Fitting a nanobody to an archaeal lipoate-protein ligase

A surface that mixes oily and charged groups poses a chemical problem: a binder must cover the oily ones without stripping water from charges it cannot pair. This site on the lipoate-protein ligase of an Altiarchaeota archaeon is such a surface, with phenylalanine and valine lying near lysine, aspartate and glutamate.

Target sequence: MELHEVDHKVPNGKLIRIKAALMGNSIQQITITGDFFLHPEERIVELERVLVGYEVDERKITSITNRILSGTTMVGISSNELTKAIMKLRSI

Starting nanobody: DVQLVESGGGLVQPGGSLRLSCAASESISKIPYIAWYRQGPGEQRELVAVILSNGLTYYADSVKGRFTISRDNAKNMVYLLMSNLRPEDTAVYYCNRSSGGPWGQGTQVTVSS

The two are predicted to dock like this:
């Protein structure tokens, strides 16, 4: 199991930090933090939980992120930028 | 932990203005965002406005164009300038750095003739 940390700076936005434990390409644990605003904030915790067990695959990550964050208020980030941040786990 | 204290509420007539203040116990330059919420009689607490440390803002549709959120880092203050107030703006207003609390006492705004 490998530990990863990636930073993703949203253009004209805020920082997203991803800390993840991977087994192969499969997410075993993931924590999403940053200096952005997301309301209700519980949706980030839900996203972290739902991602466990999935591989870092763009179609899957995009679908999950859009579904879980549907209807939230986001300032300094977007679902698309959050997906980009998570997908950085593949390039390391 | 950062403590936030609301003030500046009062009784105003429809069409009037008030400026609410949110005083922080620590430097607000290091706080990622501060948000204003409100809770009307018998209602759930709702998000009103947000200001991020980089200056980005958000306003709920019900207040957009009438309310302005701002920050003064030197004074450790966040303000909510409320203009063209309506009876439906009557609520206790809270500032917070988290939607989950802890919540302060808030400041009452009452819009009535």
């Amino acid at each position: 199991m490998e530990l990863h940390e990636v930073d993703h700076k949203v253009p004209n936005g805020k920082l997203i930090r991803i800390k993840a434990a991977l087994m192969g390409n499969s997410i075993q644990q993931i924590t999403i933090t940053g200096d952005f605003f997301l309301h209700p904030e519980e949706r980030i915790v839900e996203l972290e939980r739902v991602l466990v067990g999935y591989e870092v695959d763009e179609r899957k990550i995009t679908s999950i992120t859009n579904r879980i964050l549907s209807g939230t208020t986001m300032v300094g980030i977007s679902s698309n930028e959050l997906t980009k941040a998570i997908m950085k786990l593949r390039s390391i | 932990d950062v403590q936030l204290v609301e003030s500046g509420g009062g009784l105003v007539q429809p069409g009037g203005s008030l400026r609410l203040s949110c005083a922080a116990s620590e430097s607000i330059s290091k706080i990622p965002y501060i948000a204003w919420y409100r809770q009307g009689p018998g209602e759930q607490r709702e998000l009103v406005a947000v200001i991020l440390s980089n200056g980005l803002t958000y306003y709920a549709d019900s207040v957009k164009g009438r309310f302005t959120i701002s920050r003064d880092n030197a004074k450790n203050m966040v303000y909510l300038l409320m203009s063209n107030l309506r009876p439906e703006d009557t609520a206790v207003y809270y500032c917070n750095r988290s939607s989950g609390g802890p919540w302060g006492q808030g400041t009452q705004v009452t819009v009535s003739s």

Every structure and binding effect described here is a computational prediction, not a measurement. Residues are numbered sequentially along each chain, without an antibody numbering scheme. All swaps are in the nanobody, and each mutant is compared with the parent sequence, meaning the best design so far.

We begin with V50I and Y58N in CDR2. Val50 rests on target Phe37, and Tyr58 on target Thr73 and Val75. The predicted consequence is greatly weakened binding. No reliable bound arrangement emerges, so the new contacts are unknown. Isoleucine's extra carbon may crowd Phe37, but the two swaps cannot be judged separately.

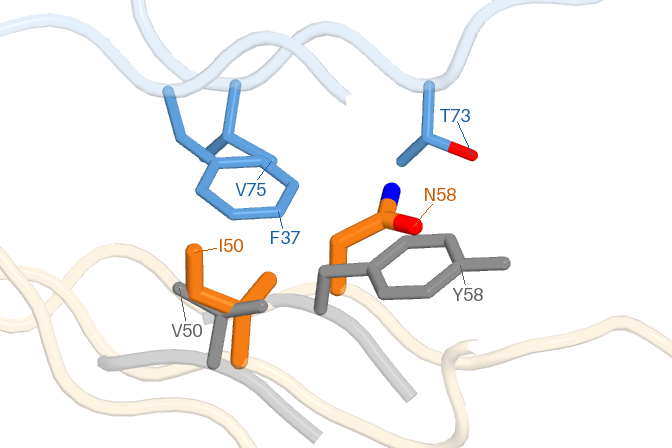
V50I and Y58N near target Phe37, Thr73 and Val75, with old side chains gray, new ones orange and target residues blue. Each close-up shows one of several predicted models, with close polar atoms joined by dashes; the text follows the consensus of the predictions, so the two can differ.

Next come P32L, Y33F and S98R. In CDR1, Pro32 lies against target Asp35 and Tyr33 against target Phe37, while Ser98 in CDR3 hydrogen-bonds to target Glu41. This mutant is worth a look because it severely impairs predicted binding. Its position on the target is uncertain. Losing proline's rigidity could contribute by loosening CDR1.

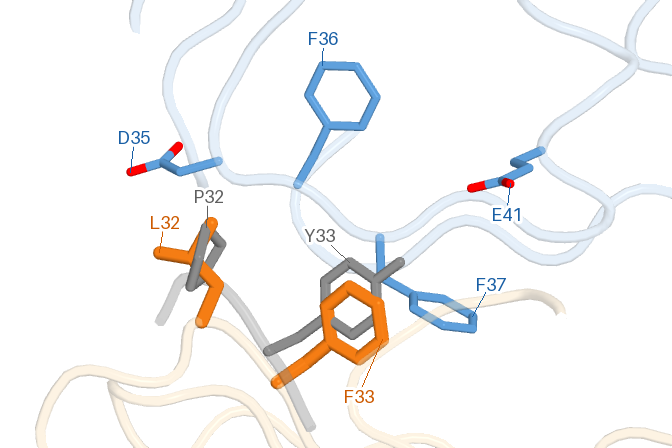
P32L and Y33F beside target Asp35, Phe36, Phe37 and Glu41.

L52I, Y58N and S98R alter CDR2's Leu52, which touches target Lys14 and Val75, along with Tyr58 on target Thr73 and Val75 and Ser98 on target Glu41. The prediction marks this mutant as strongly affinity-lowering. Ile52 and Asn58 keep their partners, but Arg98 finds no lasting one, and binder Asn54 loses its hydrogen bond to the target's Gly13 backbone. Isoleucine branches closer to the main chain than leucine, which might shift CDR2.

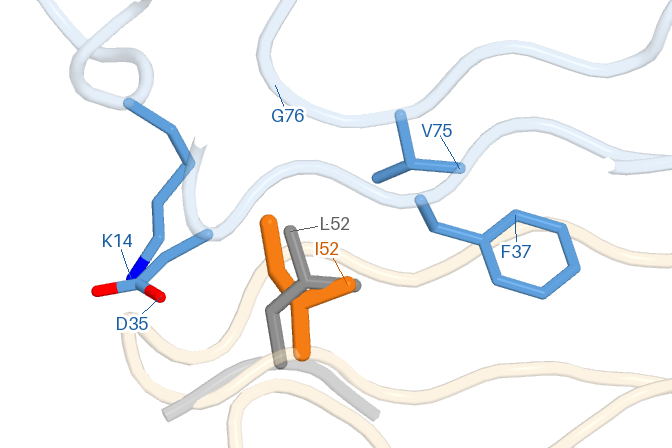
L52I among target Lys14, Phe37 and Val75.

With L52Y, S98Y and S99H, rings replace Leu52 on target Lys14 and Val75, Ser98 on target Glu41, and Ser99, which grazes target His39 and Glu41. As modeled, the combination appears to impair binding severely. The nanobody cannot be placed with confidence, perhaps because the larger side chains need more room than the site offers.

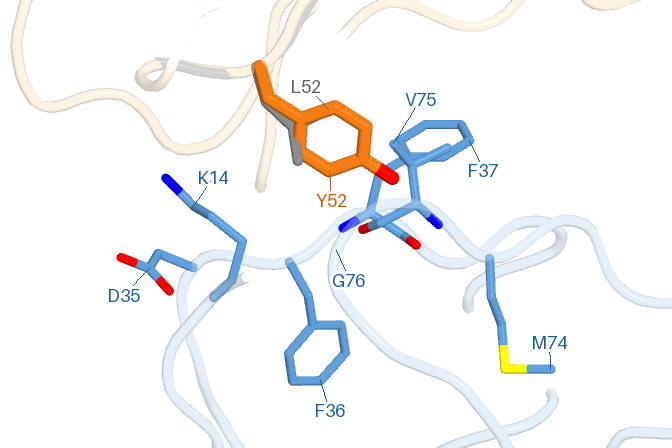
L52Y laid onto the parent's pose, near target Lys14, Phe37 and Val75.

P32K, S53G and G100L involve all three loops. Pro32 meets target Asp35, Ser53 hydrogen-bonds to target Lys14, and Gly100 brushes target Glu41. The swaps seem to diminish predicted affinity. Lys32 keeps the Asp35 contact and bonds to the target's Gly34 backbone, binder Tyr33 gains a bond to Glu41, and Leu100 stays marginal. However, Gly53 lets go of Lys14 and binder Asn54 releases target Gly13. These CDR2 losses plausibly outweigh the gains.

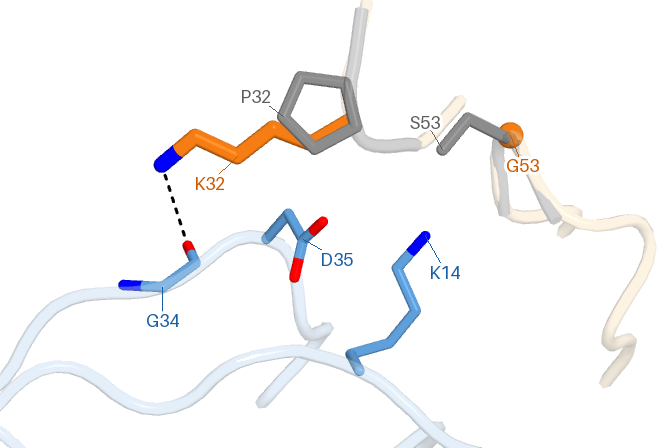
P32K and S53G with target Lys14, Gly34 and Asp35.

Now consider Y33L, L52P and Y58Q, replacing side chains that cover target Phe37, Lys14, Thr73 and Val75 between them. The computed call on binding is strongly unfavorable, with no dependable complex to inspect. Proline restricts the backbone and lacks an amide hydrogen, so it may distort CDR2.

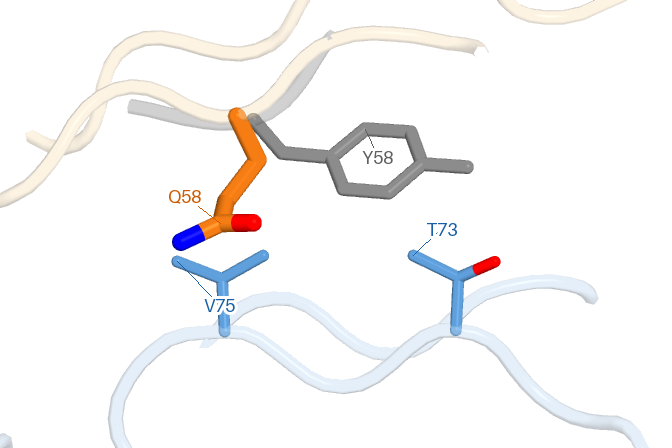
Y58Q laid onto the parent's pose, beside target Thr73 and Val75.

Y58F, S98N and S99D change Tyr58, over target Thr73 and Val75, and both serines near target Glu41. The consequence is much weaker predicted binding, and the model settles on no trustworthy placement. One possible cause is repulsion between the new Asp99 and the target's equally negative Glu41.

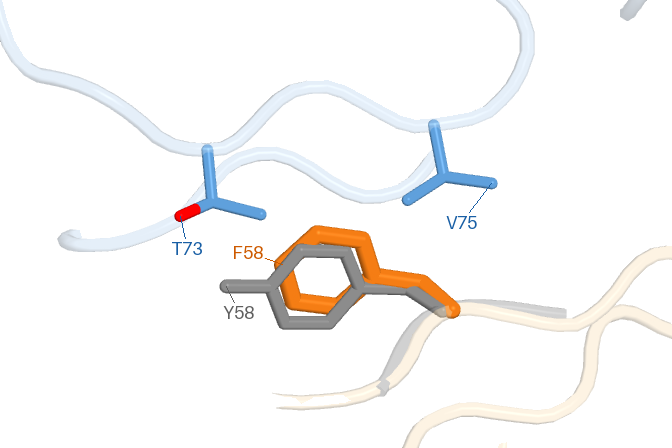
Y58F laid onto the parent's pose, beside target Thr73 and Val75.

Y33W, V50L and L52Y enlarge Tyr33 and Val50, both on target Phe37, and Leu52, on target Lys14 and Val75. The mutant merits attention because predicted binding falls sharply. Its contacts cannot be read reliably. Extra hydrophobic surface helps only where it fits, and crowding around Phe37 is a reasonable guess.

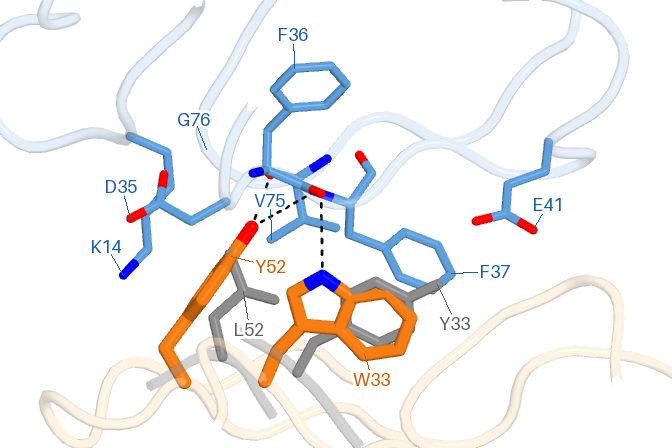
L52Y and Y33W near target Lys14, Phe37 and Val75.

In V50W, N54D and G100N, the outgoing Val50 touches target Phe37, Asn54 bonds to the target's Gly13 backbone and leans on its Lys14, and Gly100 skims target Glu41. The computation classes this mutant as strongly affinity-lowering and yields no convincing complex. Tryptophan may be too large, and aspartate cannot donate a hydrogen bond as asparagine's amide can.

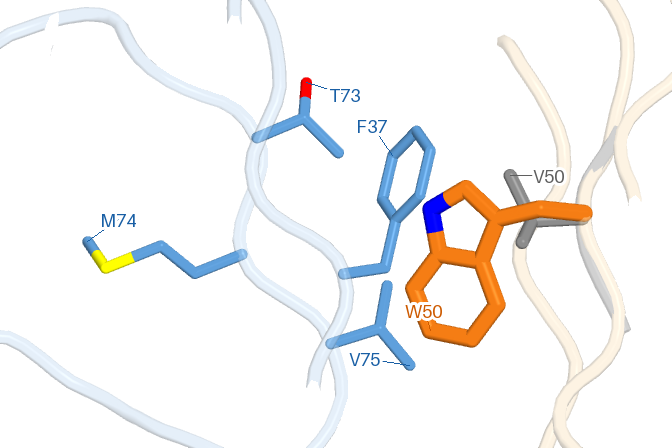
V50W laid onto the parent's pose, near target Phe37, Thr73 and Val75.

Y33W and V50L return with N54I, changing two neighbors of target Phe37 and the partner of target Gly13. In the model, they appear to impair binding greatly, leaving the bound geometry unresolved. Crowding is again possible, and isoleucine has no polar group to preserve the bond made by Asn54.

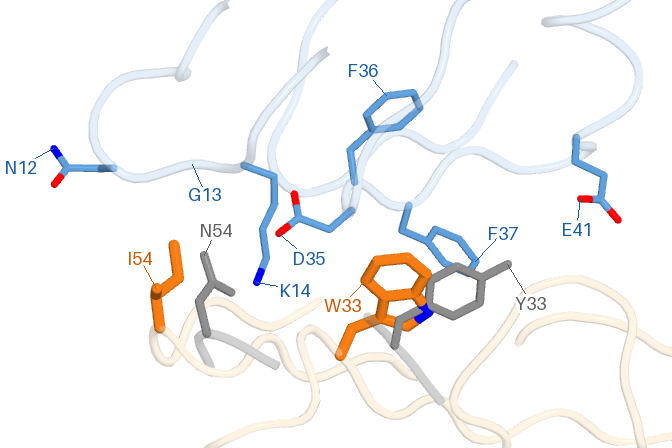
Y33W and N54I with target Gly13, Lys14 and Phe37.

K30S and L56E replace CDR1's Lys30, which has no persistent target partner, and CDR2's Leu56, which sits on target Val75. The pair seems to diminish computed affinity. Glu56 still reaches Val75, but binder Asn54 loses its bond to target Gly13. Holding a charge against an oily valine is probably costly.

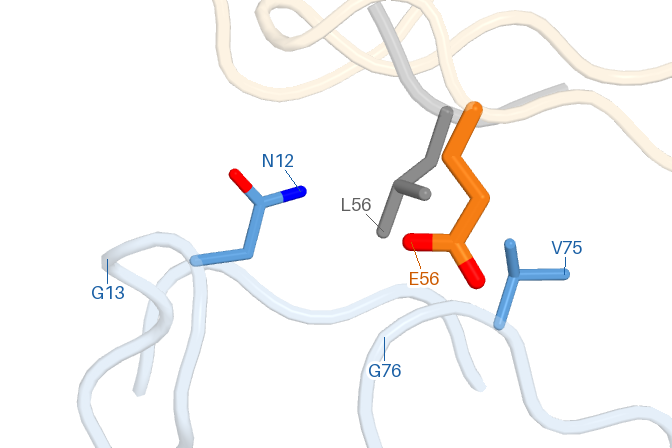
L56E near target Asn12, Gly13, Val75 and Gly76.

Still working from the starting nanobody, we come to Y33H, S53N and S98T. Tyr33 lies on target Phe37, while Ser53 and Ser98 hydrogen-bond to target Lys14 and Glu41, respectively. Evaluated for predicted binding, the mutant is favorable, and it becomes the parent sequence. His33 keeps the Phe37 contact and adds a hydrogen bond to the target's Phe36 backbone, and binder Ala35 now also meets Phe37. Asn53 retains the Lys14 bond, whereas Thr98 only grazes Glu41. The smaller, polar ring may allow a closer fit, although no swap is tested alone.

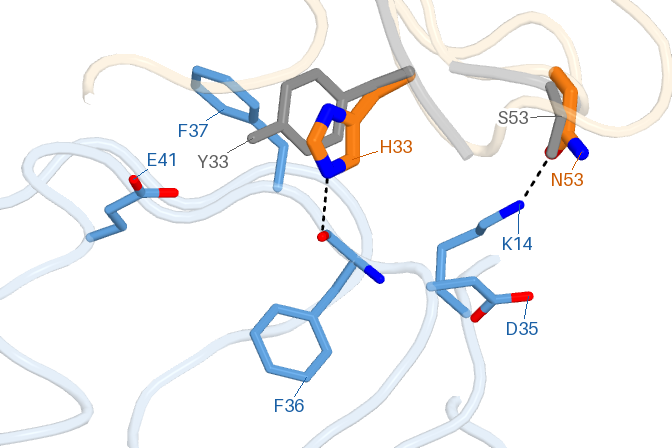
Y33H and S53N with target Lys14, Phe36 and Phe37.

On this background, L52F and T98N replace Leu52, against target Lys14 and Val75, and Thr98, at the edge of target Glu41. The expected consequence is greatly weakened binding. Phe52 additionally reaches target Phe37 and Asn98 settles against Glu41, yet binder Asn53 and Asn54 lose their bonds to target Lys14 and Gly13. The ring may gain its contact by displacing the neighboring loop.

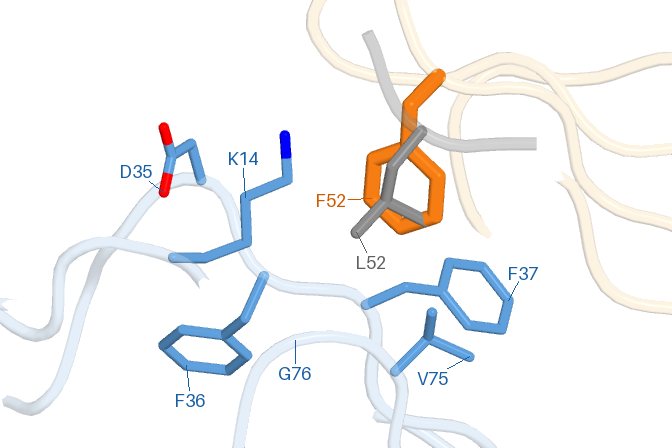
L52F among target Lys14, Phe37 and Val75.

P32I, L52F and S99R change Pro32 on target Asp35, Leu52 on target Lys14 and Val75, and Ser99, loosely beside target His39, Glu41 and Glu42. The set is instructive because it badly impairs modeled binding. Arginine might be expected to pair with the glutamates, but no credible complex forms. Added bulk could be responsible.

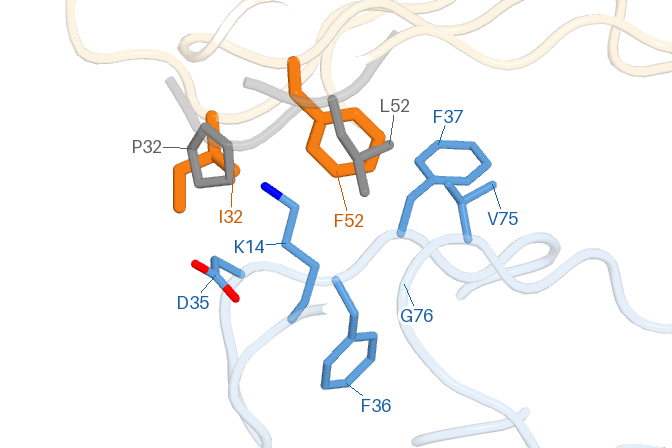
L52F and P32I near target Lys14, Asp35 and Val75.

P32N, Y58R and T98V replace the proline on target Asp35, the tyrosine on target Thr73 and Val75, and the threonine near target Glu41. This mutant is annotated as strongly affinity-lowering in the prediction. Its placement is too uncertain for contacts to explain why.

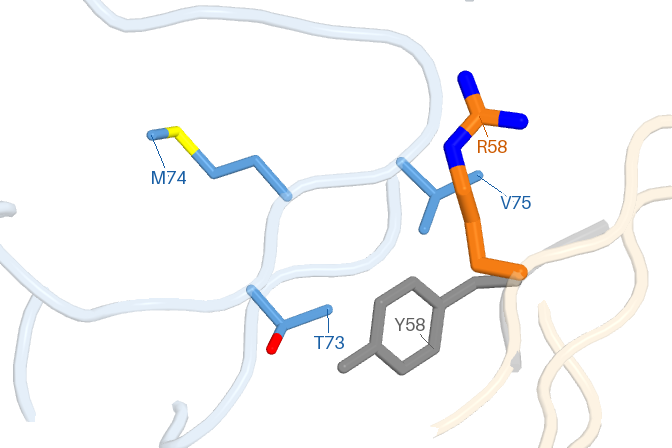
Y58R laid onto the parent's pose, beside target Thr73, Met74 and Val75.

L52F, N53W and N54E rewrite the stretch that touches target Val75 and hydrogen-bonds to target Lys14 and Gly13. Modeled together, they appear to impair binding severely. Phe52 spreads onto target Phe36 and Phe37, Glu54 forms a salt bridge with Lys14, and binder Ser99 bonds to the target's Glu41 backbone. But Trp53 has no stable partner, the Gly13 bond disappears, and binder Leu56 leaves Val75. The new interactions apparently cannot repay the disruption of CDR2.

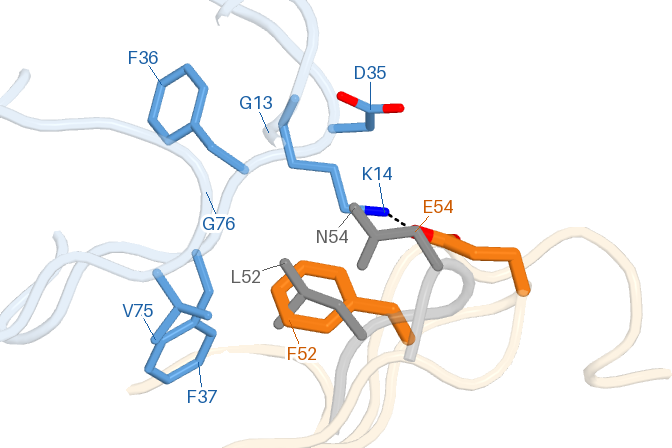
L52F and N54E with target Gly13, Lys14, Phe36 and Phe37.

T57V and Y58S alter CDR2 neighbors: Thr57 just reaches target Val75, and Tyr58 lies across target Thr73 and Val75. The pair seems to enhance predicted affinity, and both swaps join the parent sequence. Val57 and Ser58 touch those same residues only lightly, so the contacts do not explain the gain. Valine's preference for extended backbone might steady this segment, but either swap could be responsible.

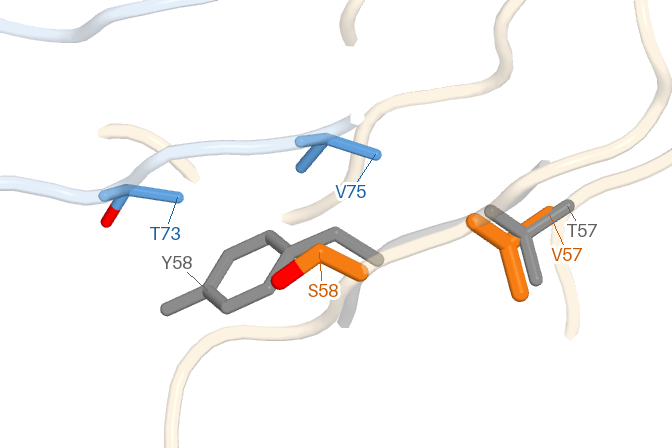
Y58S and T57V beside target Thr73 and Val75.

L56K, S58Y and G100K replace Leu56 on target Val75, Ser58 near target Thr73 and Val75, and Gly100 near target Glu41. The computed verdict on binding is strongly unfavorable. Lys56 trades Val75 for a hydrogen bond to the target's Asn12 backbone, Tyr58 regains its earlier contacts, and Lys100 merely brushes target Glu41 and Glu42. As with glutamate, a charged residue at position 56 may be a poor substitute for leucine.

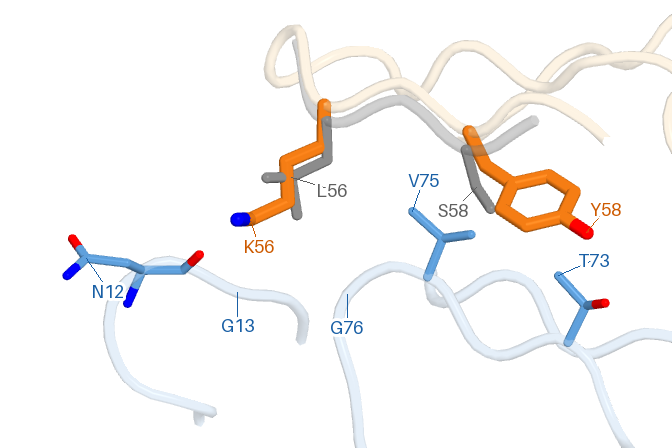
L56K and S58Y with target Asn12, Thr73 and Val75.

H33V, L52Y and L56V change His33, which engages target Phe36 and Phe37, Leu52 on target Lys14 and Val75, and Leu56, also on Val75. The predicted consequence is far weaker binding, without a well-defined complex. Valine's side chain cannot make histidine's hydrogen bond, and tyrosine may again fit poorly at position 52.

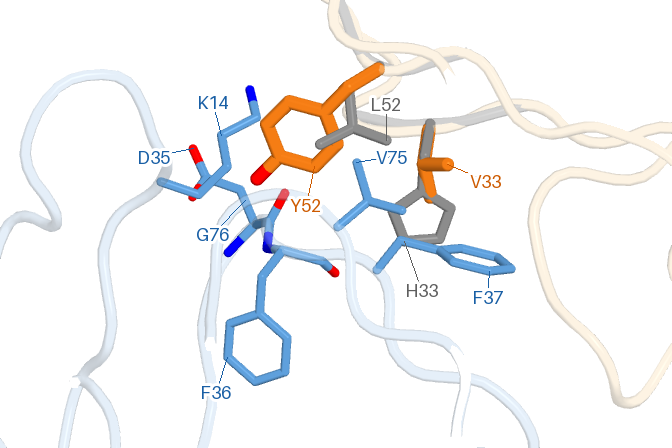
L52Y and H33V laid onto the parent's pose, near target Lys14, Phe36, Phe37 and Val75.

The best design overall carries Y33H, S53N, T57V, Y58S and S98T. It is predicted to bind far better than the starting nanobody, with a confidently modeled interface.

Final sequence: DVQLVESGGGLVQPGGSLRLSCAASESISKIPHIAWYRQGPGEQRELVAVILNNGLVSYADSVKGRFTISRDNAKNMVYLLMSNLRPEDTAVYYCNRTSGGPWGQGTQVTVSS

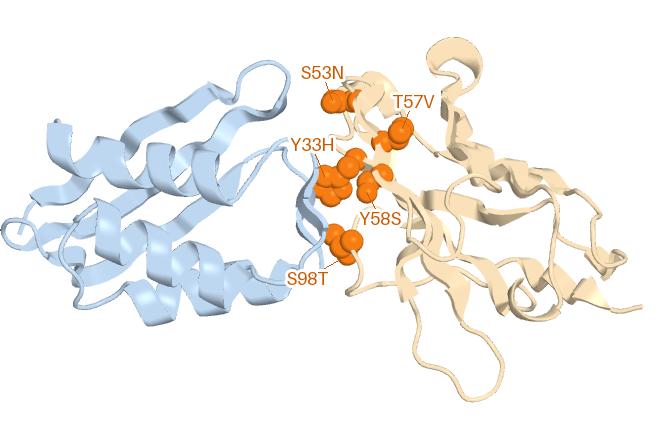
The whole final complex, with the target pale blue, the binder pale orange and side chains that differ from the start as orange spheres.

The predictions favor a binder that surrounds target Phe37 with modestly sized side chains: His33, Ala35, Val50 and framework Leu47, with the histidine also bonding to the target's backbone. They favor leucines at 52 and 56 over target Val75, proline at 32 against target Asp35, and small, neutral hydrogen-bonding residues at the polar spots: Asn53 for target Lys14, Asn54 for target Gly13, and Ser99, which bonds to target Glu41 in the final design. Position 58 needs no ring, at least alongside Val57.

Because the swaps always come in groups, the warnings are inferences. The predictions argue against enlarging Val50, replacing Leu52, putting a charge at 56, or gaining new contacts at the expense of the hydrogen bonds from CDR2.